# A nanobody against a Streptomyces ANTAR domain protein

A lone tryptophan sits in a short helix near the C-terminus of this ANTAR domain-containing protein from Streptomyces. It lies at one end of a site that also includes leucine-rich helices and a scattering of basic residues. The binder was a 116-residue nanobody. Every structure and effect described here was predicted by computation, and none was checked in the laboratory.

Target sequence: MSAELERLRAENRQLHEAVTSHAVVDQAIGVLVALGRISPTDGFAVLRQVSQHTNIKLSALAECILQHGRGADLPGPVQTELLTALKERFVPTGLFDKSGDAAAWIR

Starting nanobody: EVQLVESGGGQVETGGSLRLSCQASGSTLFTMAFAWFRQRPGKEREFVATIDVQDGSTTYGSSVKGRFTISRDNAKSTVYLQMNSLKPEDTAVYYCYARRFRRESWGQGTQVTVSS

This is the structural model for those sequences.
């Protein structure tokens, strides 16, 4: 009975940590969705790629993005990999088409 | 959002030089390229120069190639346009432009006047 209670408490703590970690990542996806006008699925794919290429844990990367939204500097390697991931996954959209000549000259 | 503020415009004699600056403020997280455009009196806004944020490659409009140079200082979040051998035809409002993923940002413009 006491051993089972300890096991359940440990599992409960682990589940709470997982929920908290997922919440931070979801918030960072929200930032990417808002700033980049991309889907949440694409936002997660971008974060995962950046995490893998920088070897930064996904939740720590998400915190970097949230802190950047609050005014902190984004680490240079993170910004570089973020732009790479966006360029690989997307083509220019209609927003660039408003300046037809601009779209023709700016890739 | 990125805000772009141009400076360095003014009046200069034919054959002279000016250096325009564009200060980018706010998040540049999704900015892929910076560019300069200009609007000459009675004309449509036209492309002048662009610089890619990631690889630094540049492209120029044919009327300014060889005379103008676009450059960027990442540490200062500033984009420059060095304009040499200026002609009266270069008289225009010059606009800084940022090509953002699925968005664009424009500066308010700075006047360049080249007198004869």
């Amino acid at each position: 009975m006491s051993a089972e209670l300890e096991r359940l408490r440990a599992e409960n703590r682990q589940l709470h940590e997982a929920v908290t970690s997922h919440a931070v990542v979801d918030q960072a996806i929200g930032v990417l969705v808002a700033l980049g006008r991309i889907s949440p699925t694409d936002g997660f794919a971008v974060l995962r790629q950046v995490s893998q290429h920088t070897n930064i844990k996904l939740s720590a990367l998400a915190e970097c993005i949230l802190q950047h939204g609050r005014g902190a500097d984004l680490p240079g390697p993170v910004q570089t990999e973020l732009l790479t991931a966006l360029k690989e996954r997307f083509v220019p959209t209609g927003l660039f088409d408003k300046s037809g000549d601009a779209a023709a000259w700016i890739r | 959002e990125v805000q772009l503020v141009e400076s360095g415009g003014g009046q200069v004699e034919t054959g002279g030089s000016l250096r325009l600056s564009c200060q980018a403020s706010g998040s540049t997280l999704f900015t892929m390229a910076f560019a300069w455009f200009r609007q000459r009196p009675g004309k449509e806004r036209e492309f002048v120069a662009t610089i890619d944020v990631q690889d630094g490659s540049t492209t120029y409009g044919s009327s300014v190639k060889g005379r103008f140079t676009i450059s960027r200082d990442n540490a200062k979040s500033t984009v420059y346009l060095q304009m040499n051998s200026l002609k009266p035809e270069d008289t225009a409002v010059y606009y800084c432009y940022a090509r953002r993923f699925r968005r664009e940002s424009w500066g308010q413009g700075t006047q360049v006047t080249v007198s004869s």

Positions are numbered sequentially along each chain, not by an antibody scheme. In the starting model, the nanobody's L29 and F30 in CDR1 lay against the target's leucines, D52 and Q54 in CDR2 met the target's K87, and CDR3 reached the target's R37, F90 and F96. Each design was made from, and compared with, the best one so far, called the template.

## CDR1 and the arginines of CDR3

Replacing two CDR1 residues, L29F and T31K, was predicted to impair binding. L29 had nestled among the target's L35, H68, L74 and L82, while T31 only grazed its L83. A phenyl ring may have been too bulky for the leucine's niche, but the new pose was uncertain and either replacement could have been responsible.

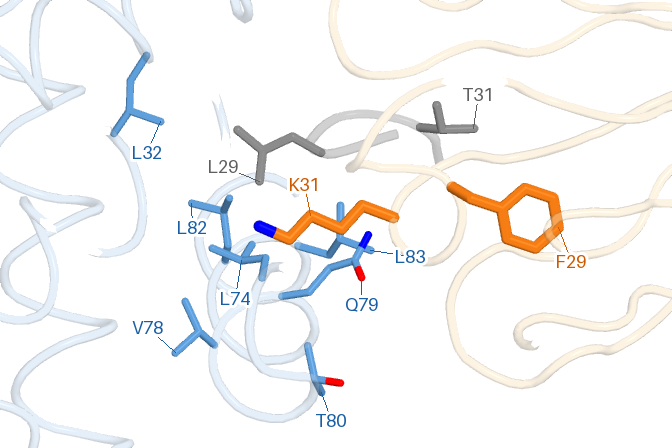
L29F and T31K laid onto the template's pose near the target's L74, L82 and L83, with old side chains gray, new ones orange and target residues blue. The close-ups each come from a single predicted structure, whose polar contacts are dashed; the discussion ignores those that don't recur across predictions.

The CDR3 pair R99K and R103S was predicted to be neutral, so the template stayed. R99 had rested on the target's F96. R103 had hydrogen-bonded to the backbone of the target's A34, but also pressed against the like-charged R37. Losing a bond and a repulsion might have balanced out, though no reliable pose emerged to show it.

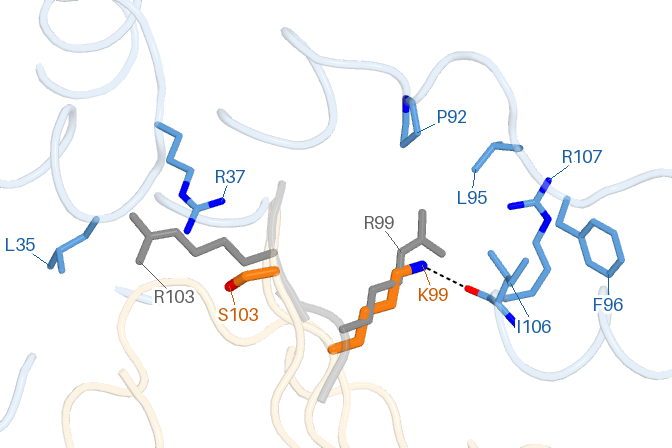
R99K and R103S with the target's R37, F96 and R107.

The calculation disfavored T59G combined with R103V. T59, in CDR2, had no lasting contact with the target, and valine removed the charge at 103 just as serine had. With the binding mode unresolved, the contacts did not explain the difference.

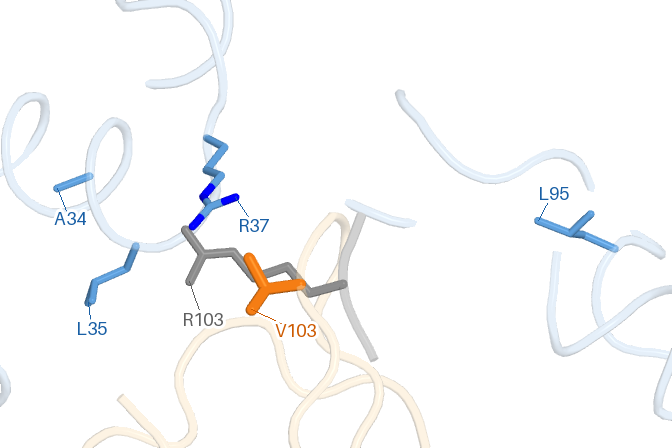
R103V beside the target's A34, L35 and R37.

R102Y alone was expected to leave binding essentially unchanged, and was not kept. This CDR3 arginine had only skimmed the target's G36, R37, I38, F90 and L95, so there may have been little to lose. Where the tyrosine settled was unclear.

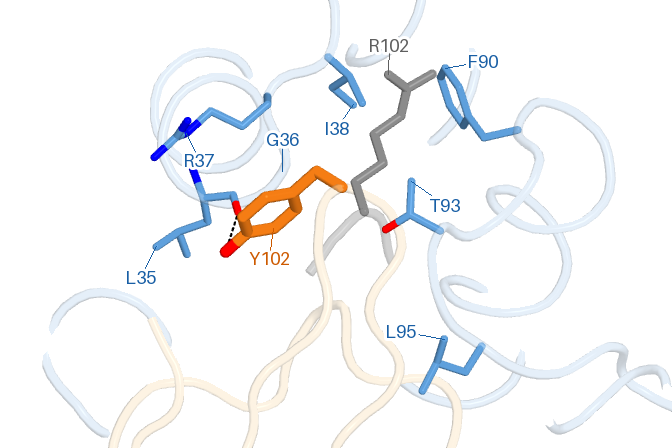
R102Y near the target's G36, R37, I38 and F90.

A design carrying R100I and R102I was expected to be a weaker binder. Both arginines had been peripheral, with R100 just brushing the target's L35. Two greasy, β-branched residues could have altered the shape of CDR3, but the model was too uncertain to tell.

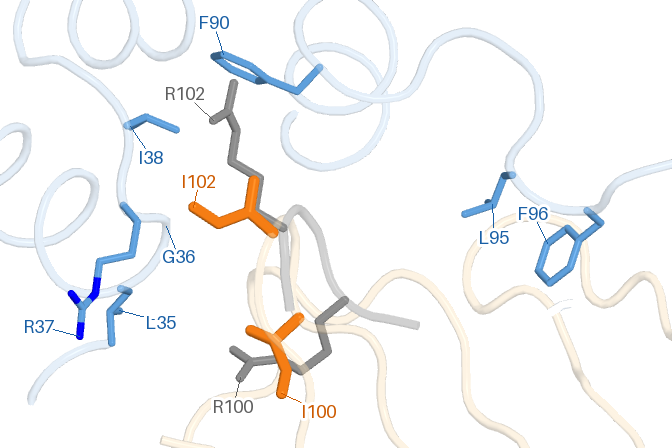
R100I and R102I near the target's L35, R37 and F90.

## The hydrophobic face from L35 to F96

Together, F30Y, F101Y and E104S were predicted to be deleterious. F30 had packed against the target's L32, L35, G36 and L86, and F101 against its G36, I38 and F90, while E104 made no regular contact. Hydroxyl groups are costly to bury without a partner, which offered a possible explanation, although the variant could not be placed reliably.

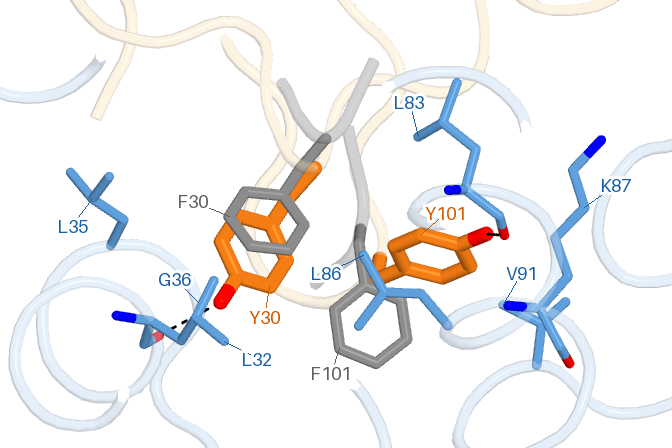
F30Y and F101Y with the target's L32, L35, G36 and L86.

T28R, T59R and E104D had a neutral predicted effect, and the template was unchanged. Of the three original residues, only T28 engaged the target, through a backbone hydrogen bond to Q79. Such a bond need not depend on the side chain, though its survival here was unknown.

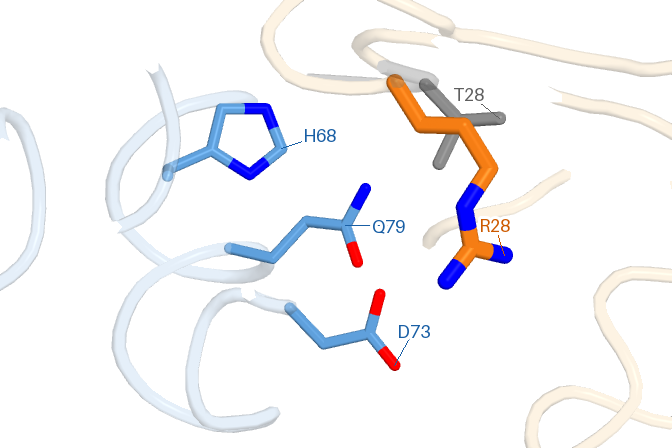
T28R near the target's H68, D73 and Q79.

Pairing A33P with F101Y was predicted to diminish binding, and gave no dependable pose. The nanobody's A33 had no stable target contact, but proline restricts the backbone and could have distorted the end of CDR1. Tyrosine at 101 had now appeared in two disfavored designs, never alone.

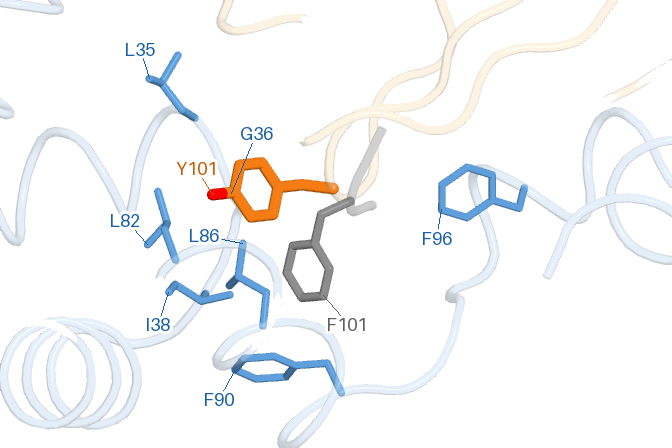
F101Y laid onto the template's pose near the target's G36, I38 and F90.

The combination of F30M, Y97M and R102L was disfavored by the calculation. Y97 in CDR3 had only a glancing contact with the target's F96, and R102 was similarly marginal, so F30 had the most packing at stake. Flexible methionine may have filled its place poorly, but three replacements and an unsettled pose left the cause open.

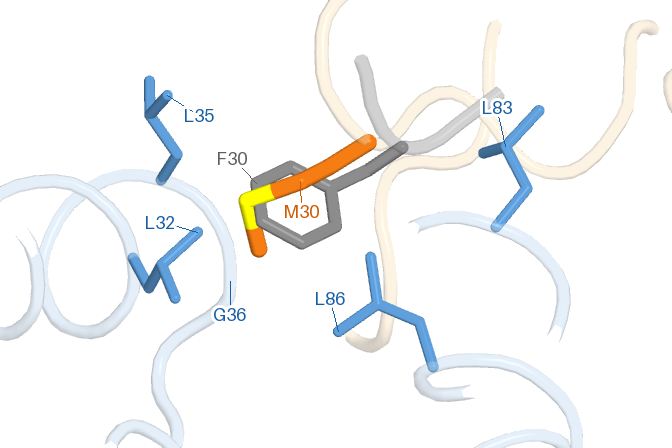
F30M among the target's L32, L35, L83 and L86.

M32F with F101L was predicted to boost binding, and this design became the template. M32 in CDR1 had packed only on the target's K87, whereas phenylalanine reached L83, L86, K87, V91 and F96. The smaller L101 kept the target's G36 and F90 but released I38. Elsewhere, the nanobody's A33 and T50 met the target's W105 and its V53 met L83, while F37 lost the target's I106 and R103 lost its bond to A34. The ring's broad hydrophobic contact was the likeliest source of the gain, though neither replacement was tried alone.

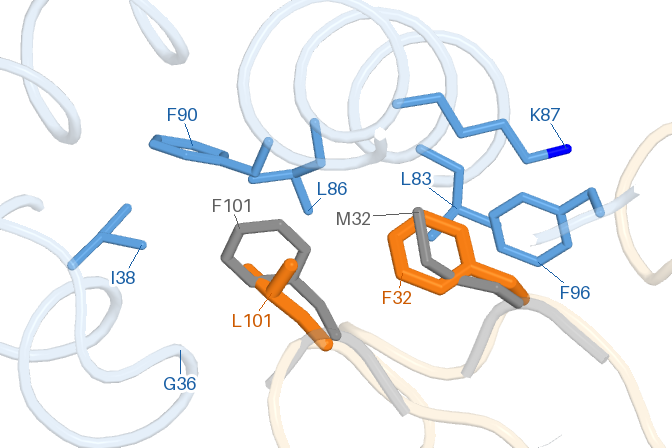
M32F and F101L with the target's L83, L86, K87, F90 and F96.

## Around the target's L83 and K87

T31M plus R102W was predicted to impair binding severely. In the new template, R102 hydrogen-bonded to the backbone of the target's R37, and T31 still only brushed L83. A bulky indole might have disrupted that bond or crowded the loop, but there was no trustworthy pose to inspect.

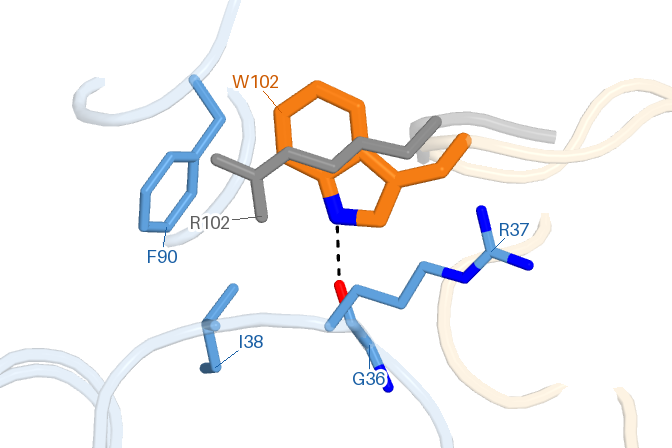
R102W beside the target's G36, R37, I38 and F90.

On its own, T31I was predicted to be deleterious. It exchanged a hydroxyl for extra hydrocarbon at a position that scarcely reached the target. The variant's placement was uncertain, and the contacts offered no explanation.

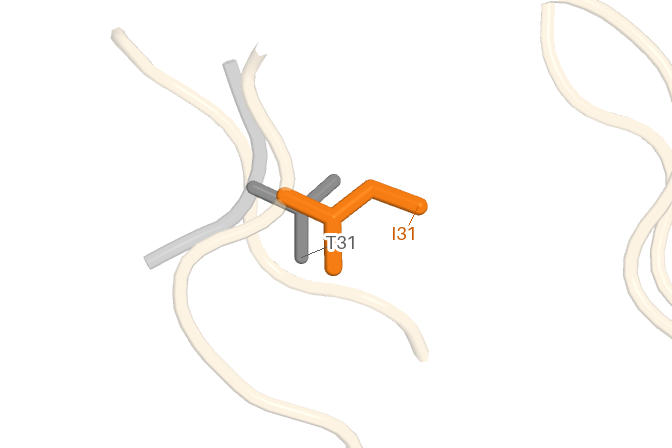
T31I, with no target residue close enough to be drawn.

With L29K and F30Y, the nanobody was expected to be a much weaker binder. L29 had packed on the target's H68, L74 and L82, and F30 on the neighboring leucines. Putting a charge and a hydroxyl into that oily patch was probably costly, although the resulting complex could not be modelled with confidence.

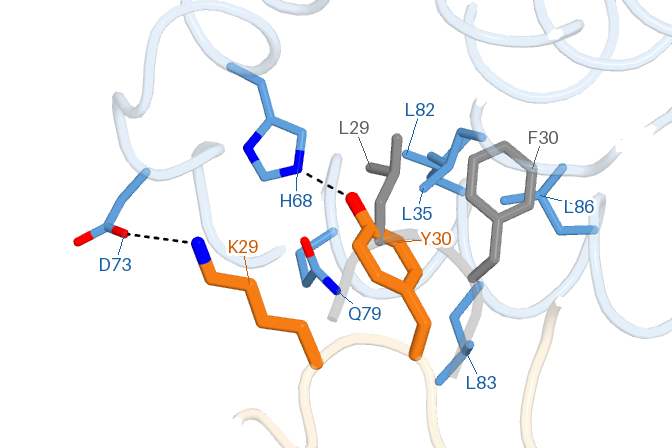
L29K and F30Y near the target's L35, H68, L82 and L86.

The calculation favored Q54I with E104F, and both were carried forward. Q54 had hydrogen-bonded to the target's T84, K87 and the backbone of T80. Isoleucine gave up all three bonds while keeping the packing on L83 and K87. E104 had grazed the target's I106, and F104 made no consistent contact at this stage. Exposed hydrogen bonds compete with water, so those of Q54 may have been worth little, but the contacts did not identify which replacement helped.

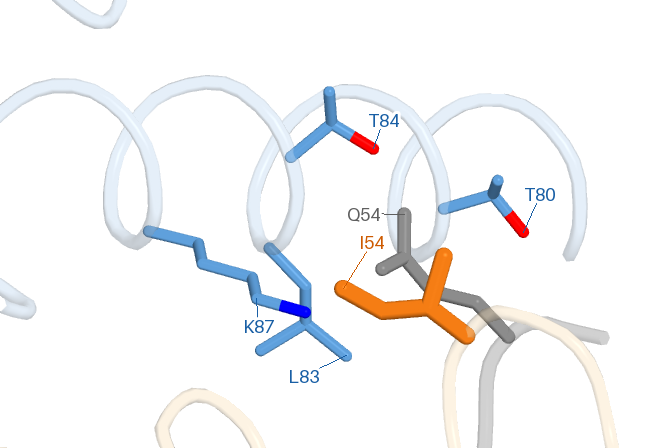
Q54I with the target's T80, L83, T84 and K87.

F30L, T31I and N at position 50 (T50N) together were predicted to improve binding, giving a new template. L30 kept the target's L35 and L86, gave up L32 and G36, and picked up L82, while the adjacent L29 regained the target's L35. I31 barely reached L83, and N50 in CDR2 lay on the target's W105 as threonine had. The nanobody's S27 lost its bond to H68, and its F32 lost V91. Since T31I alone had been disfavored, the gain more plausibly came from the other two replacements.

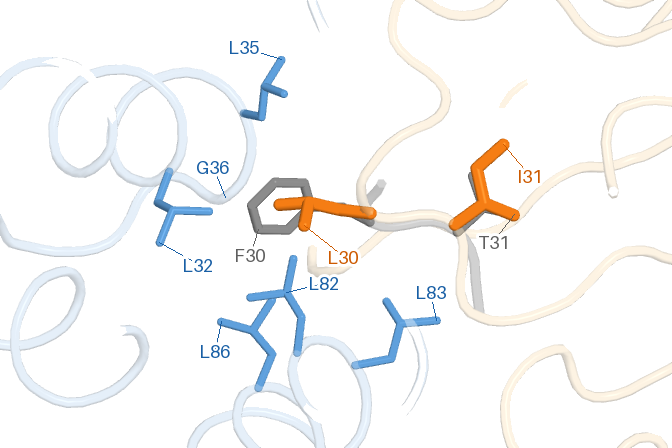
F30L and T31I near the target's L35, L82, L83 and L86.

## The R37 loop and the C-terminal tail

The single replacement R103G was predicted to be beneficial and joined the template. R103 had bonded to the backbone of the target's A34 and L35 while sitting against the positively charged R37. Glycine made no steady contact. The nanobody's R102 now packed on R37 instead of bonding to its backbone, and D52 gained a salt bridge to the target's K98, while L30 lost L82 and L101 lost F90. Relief of repulsion may have contributed, but serine and valine had also removed the charge, in earlier paired designs, without a gain. Glycine's flexibility or the changed surroundings may therefore have mattered too.

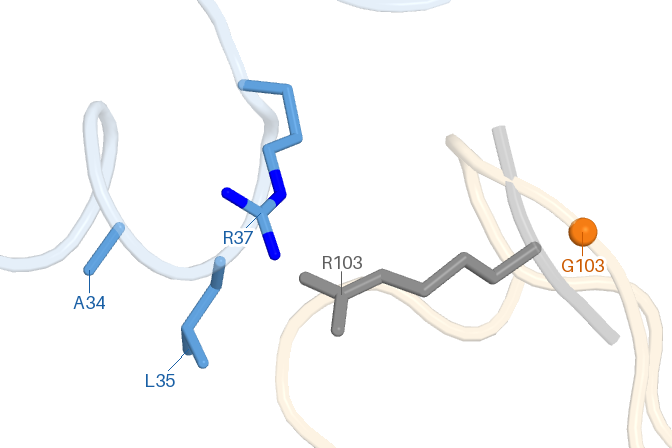
R103G beside the target's A34, L35 and R37.

L30F with N50S was strongly disfavored by the calculation. The restored phenylalanine added the target's L32 and G36 to the leucine's contacts, so touching more residues was no guarantee of a better design. N50 by now packed on both K98 and W105 of the target, and the shorter serine kept only W105. Either a poorer fit of the ring or the loss of K98 could have been the cause.

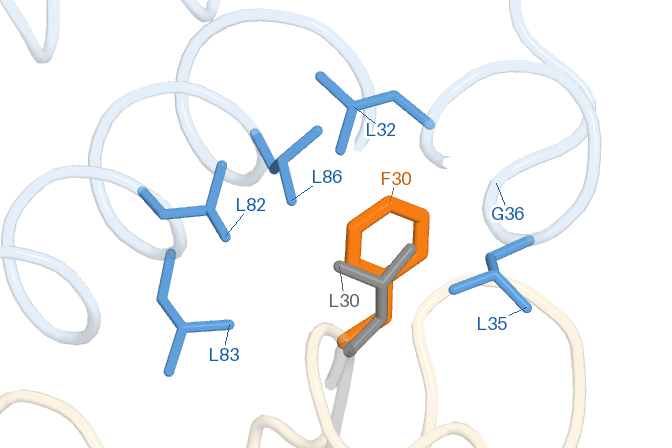
L30F among the target's L32, L35, G36 and L86.

F32W and Y97L were predicted to diminish binding sharply. Tryptophan kept the target's K87 and F96 but lost L83 and L86, suggesting that it was too large to sit where phenylalanine had. Y97 had both packed on the target's W105 and hydrogen-bonded to its backbone, and leucine kept only the packing. The nanobody's F47 also lost W105, and the salt bridge from D52 to K98 disappeared. New contacts from the nanobody's T28, I54 and R99 apparently did not compensate.

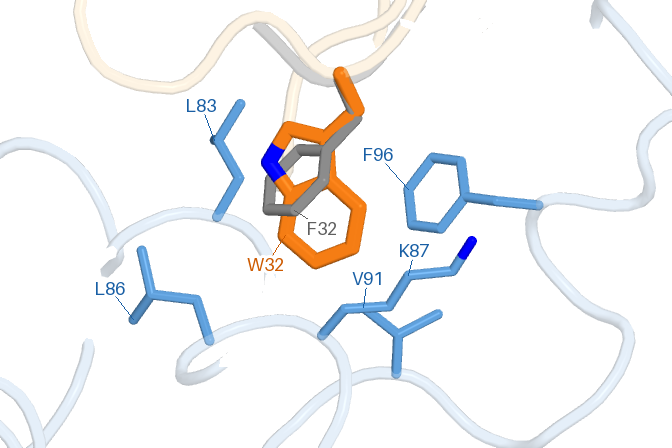
F32W with the target's L83, L86, K87 and F96.

A design with L30F, N50T and R99K was expected to be a far weaker binder. F30 again reached the target's L32 and G36, and T50, like serine, held W105 but not K98. R99 had hydrogen-bonded to the backbone of the target's W105 and R107, whereas lysine only packed on L95 and F96. R99K had been part of a neutral design earlier, when the arginine had no such bonds to lose. Because both returns to F30 also replaced N50, their effects could not be separated.

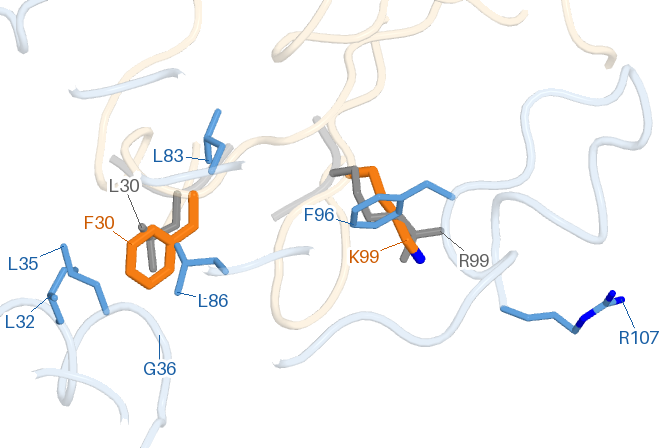
L30F and R99K with the target's L35, L86, F96 and R107.

## What this target wants from a binder

The best design was the one completed by R103G, which also carried F30L, T31I, M32F, T50N, Q54I, F101L and E104F. It was predicted to bind far better than the starting nanobody, with a confidently modelled interface.

Final nanobody: EVQLVESGGGQVETGGSLRLSCQASGSTLLIFAFAWFRQRPGKEREFVANIDVIDGSTTYGSSVKGRFTISRDNAKSTVYLQMNSLKPEDTAVYYCYARRLRGFSWGQGTQVTVSS

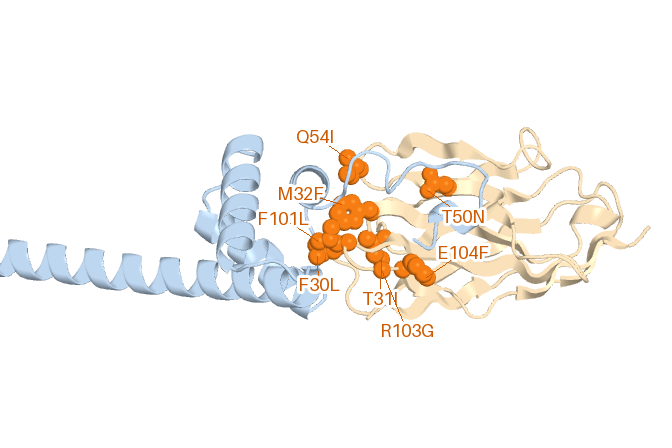
The final complex, with the target pale blue, the nanobody pale orange and side chains that differ from the start as orange spheres.

The predictions favored hydrophobic side chains of moderate size along the target's helices. Leucines at nanobody positions 29 and 30 covered the patch around the target's L35, L74, L82 and L86. F32 spanned the target's L83, L86, K87 and F96, with V53 and I54 closing in on L83.

At the target's tail, the calculations preferred packing combined with specific polar contacts. The nanobody's A35, F37, F47, N50 and Y97 surrounded W105. Y97 and R99 bonded to the tail's backbone, and D52 paired with the target's K98. Near the target's R37, the favored CDR3 had leucine at 101, arginine at 102 and glycine at 103.

The predictions argued against lysine or phenylalanine at 29, tyrosine at 30 or 101, tryptophan at 32 or 102, and replacing N50, Y97 or R99 once they engaged the tail. Most of these replacements were made in combination, so the evidence against any single one remained tentative.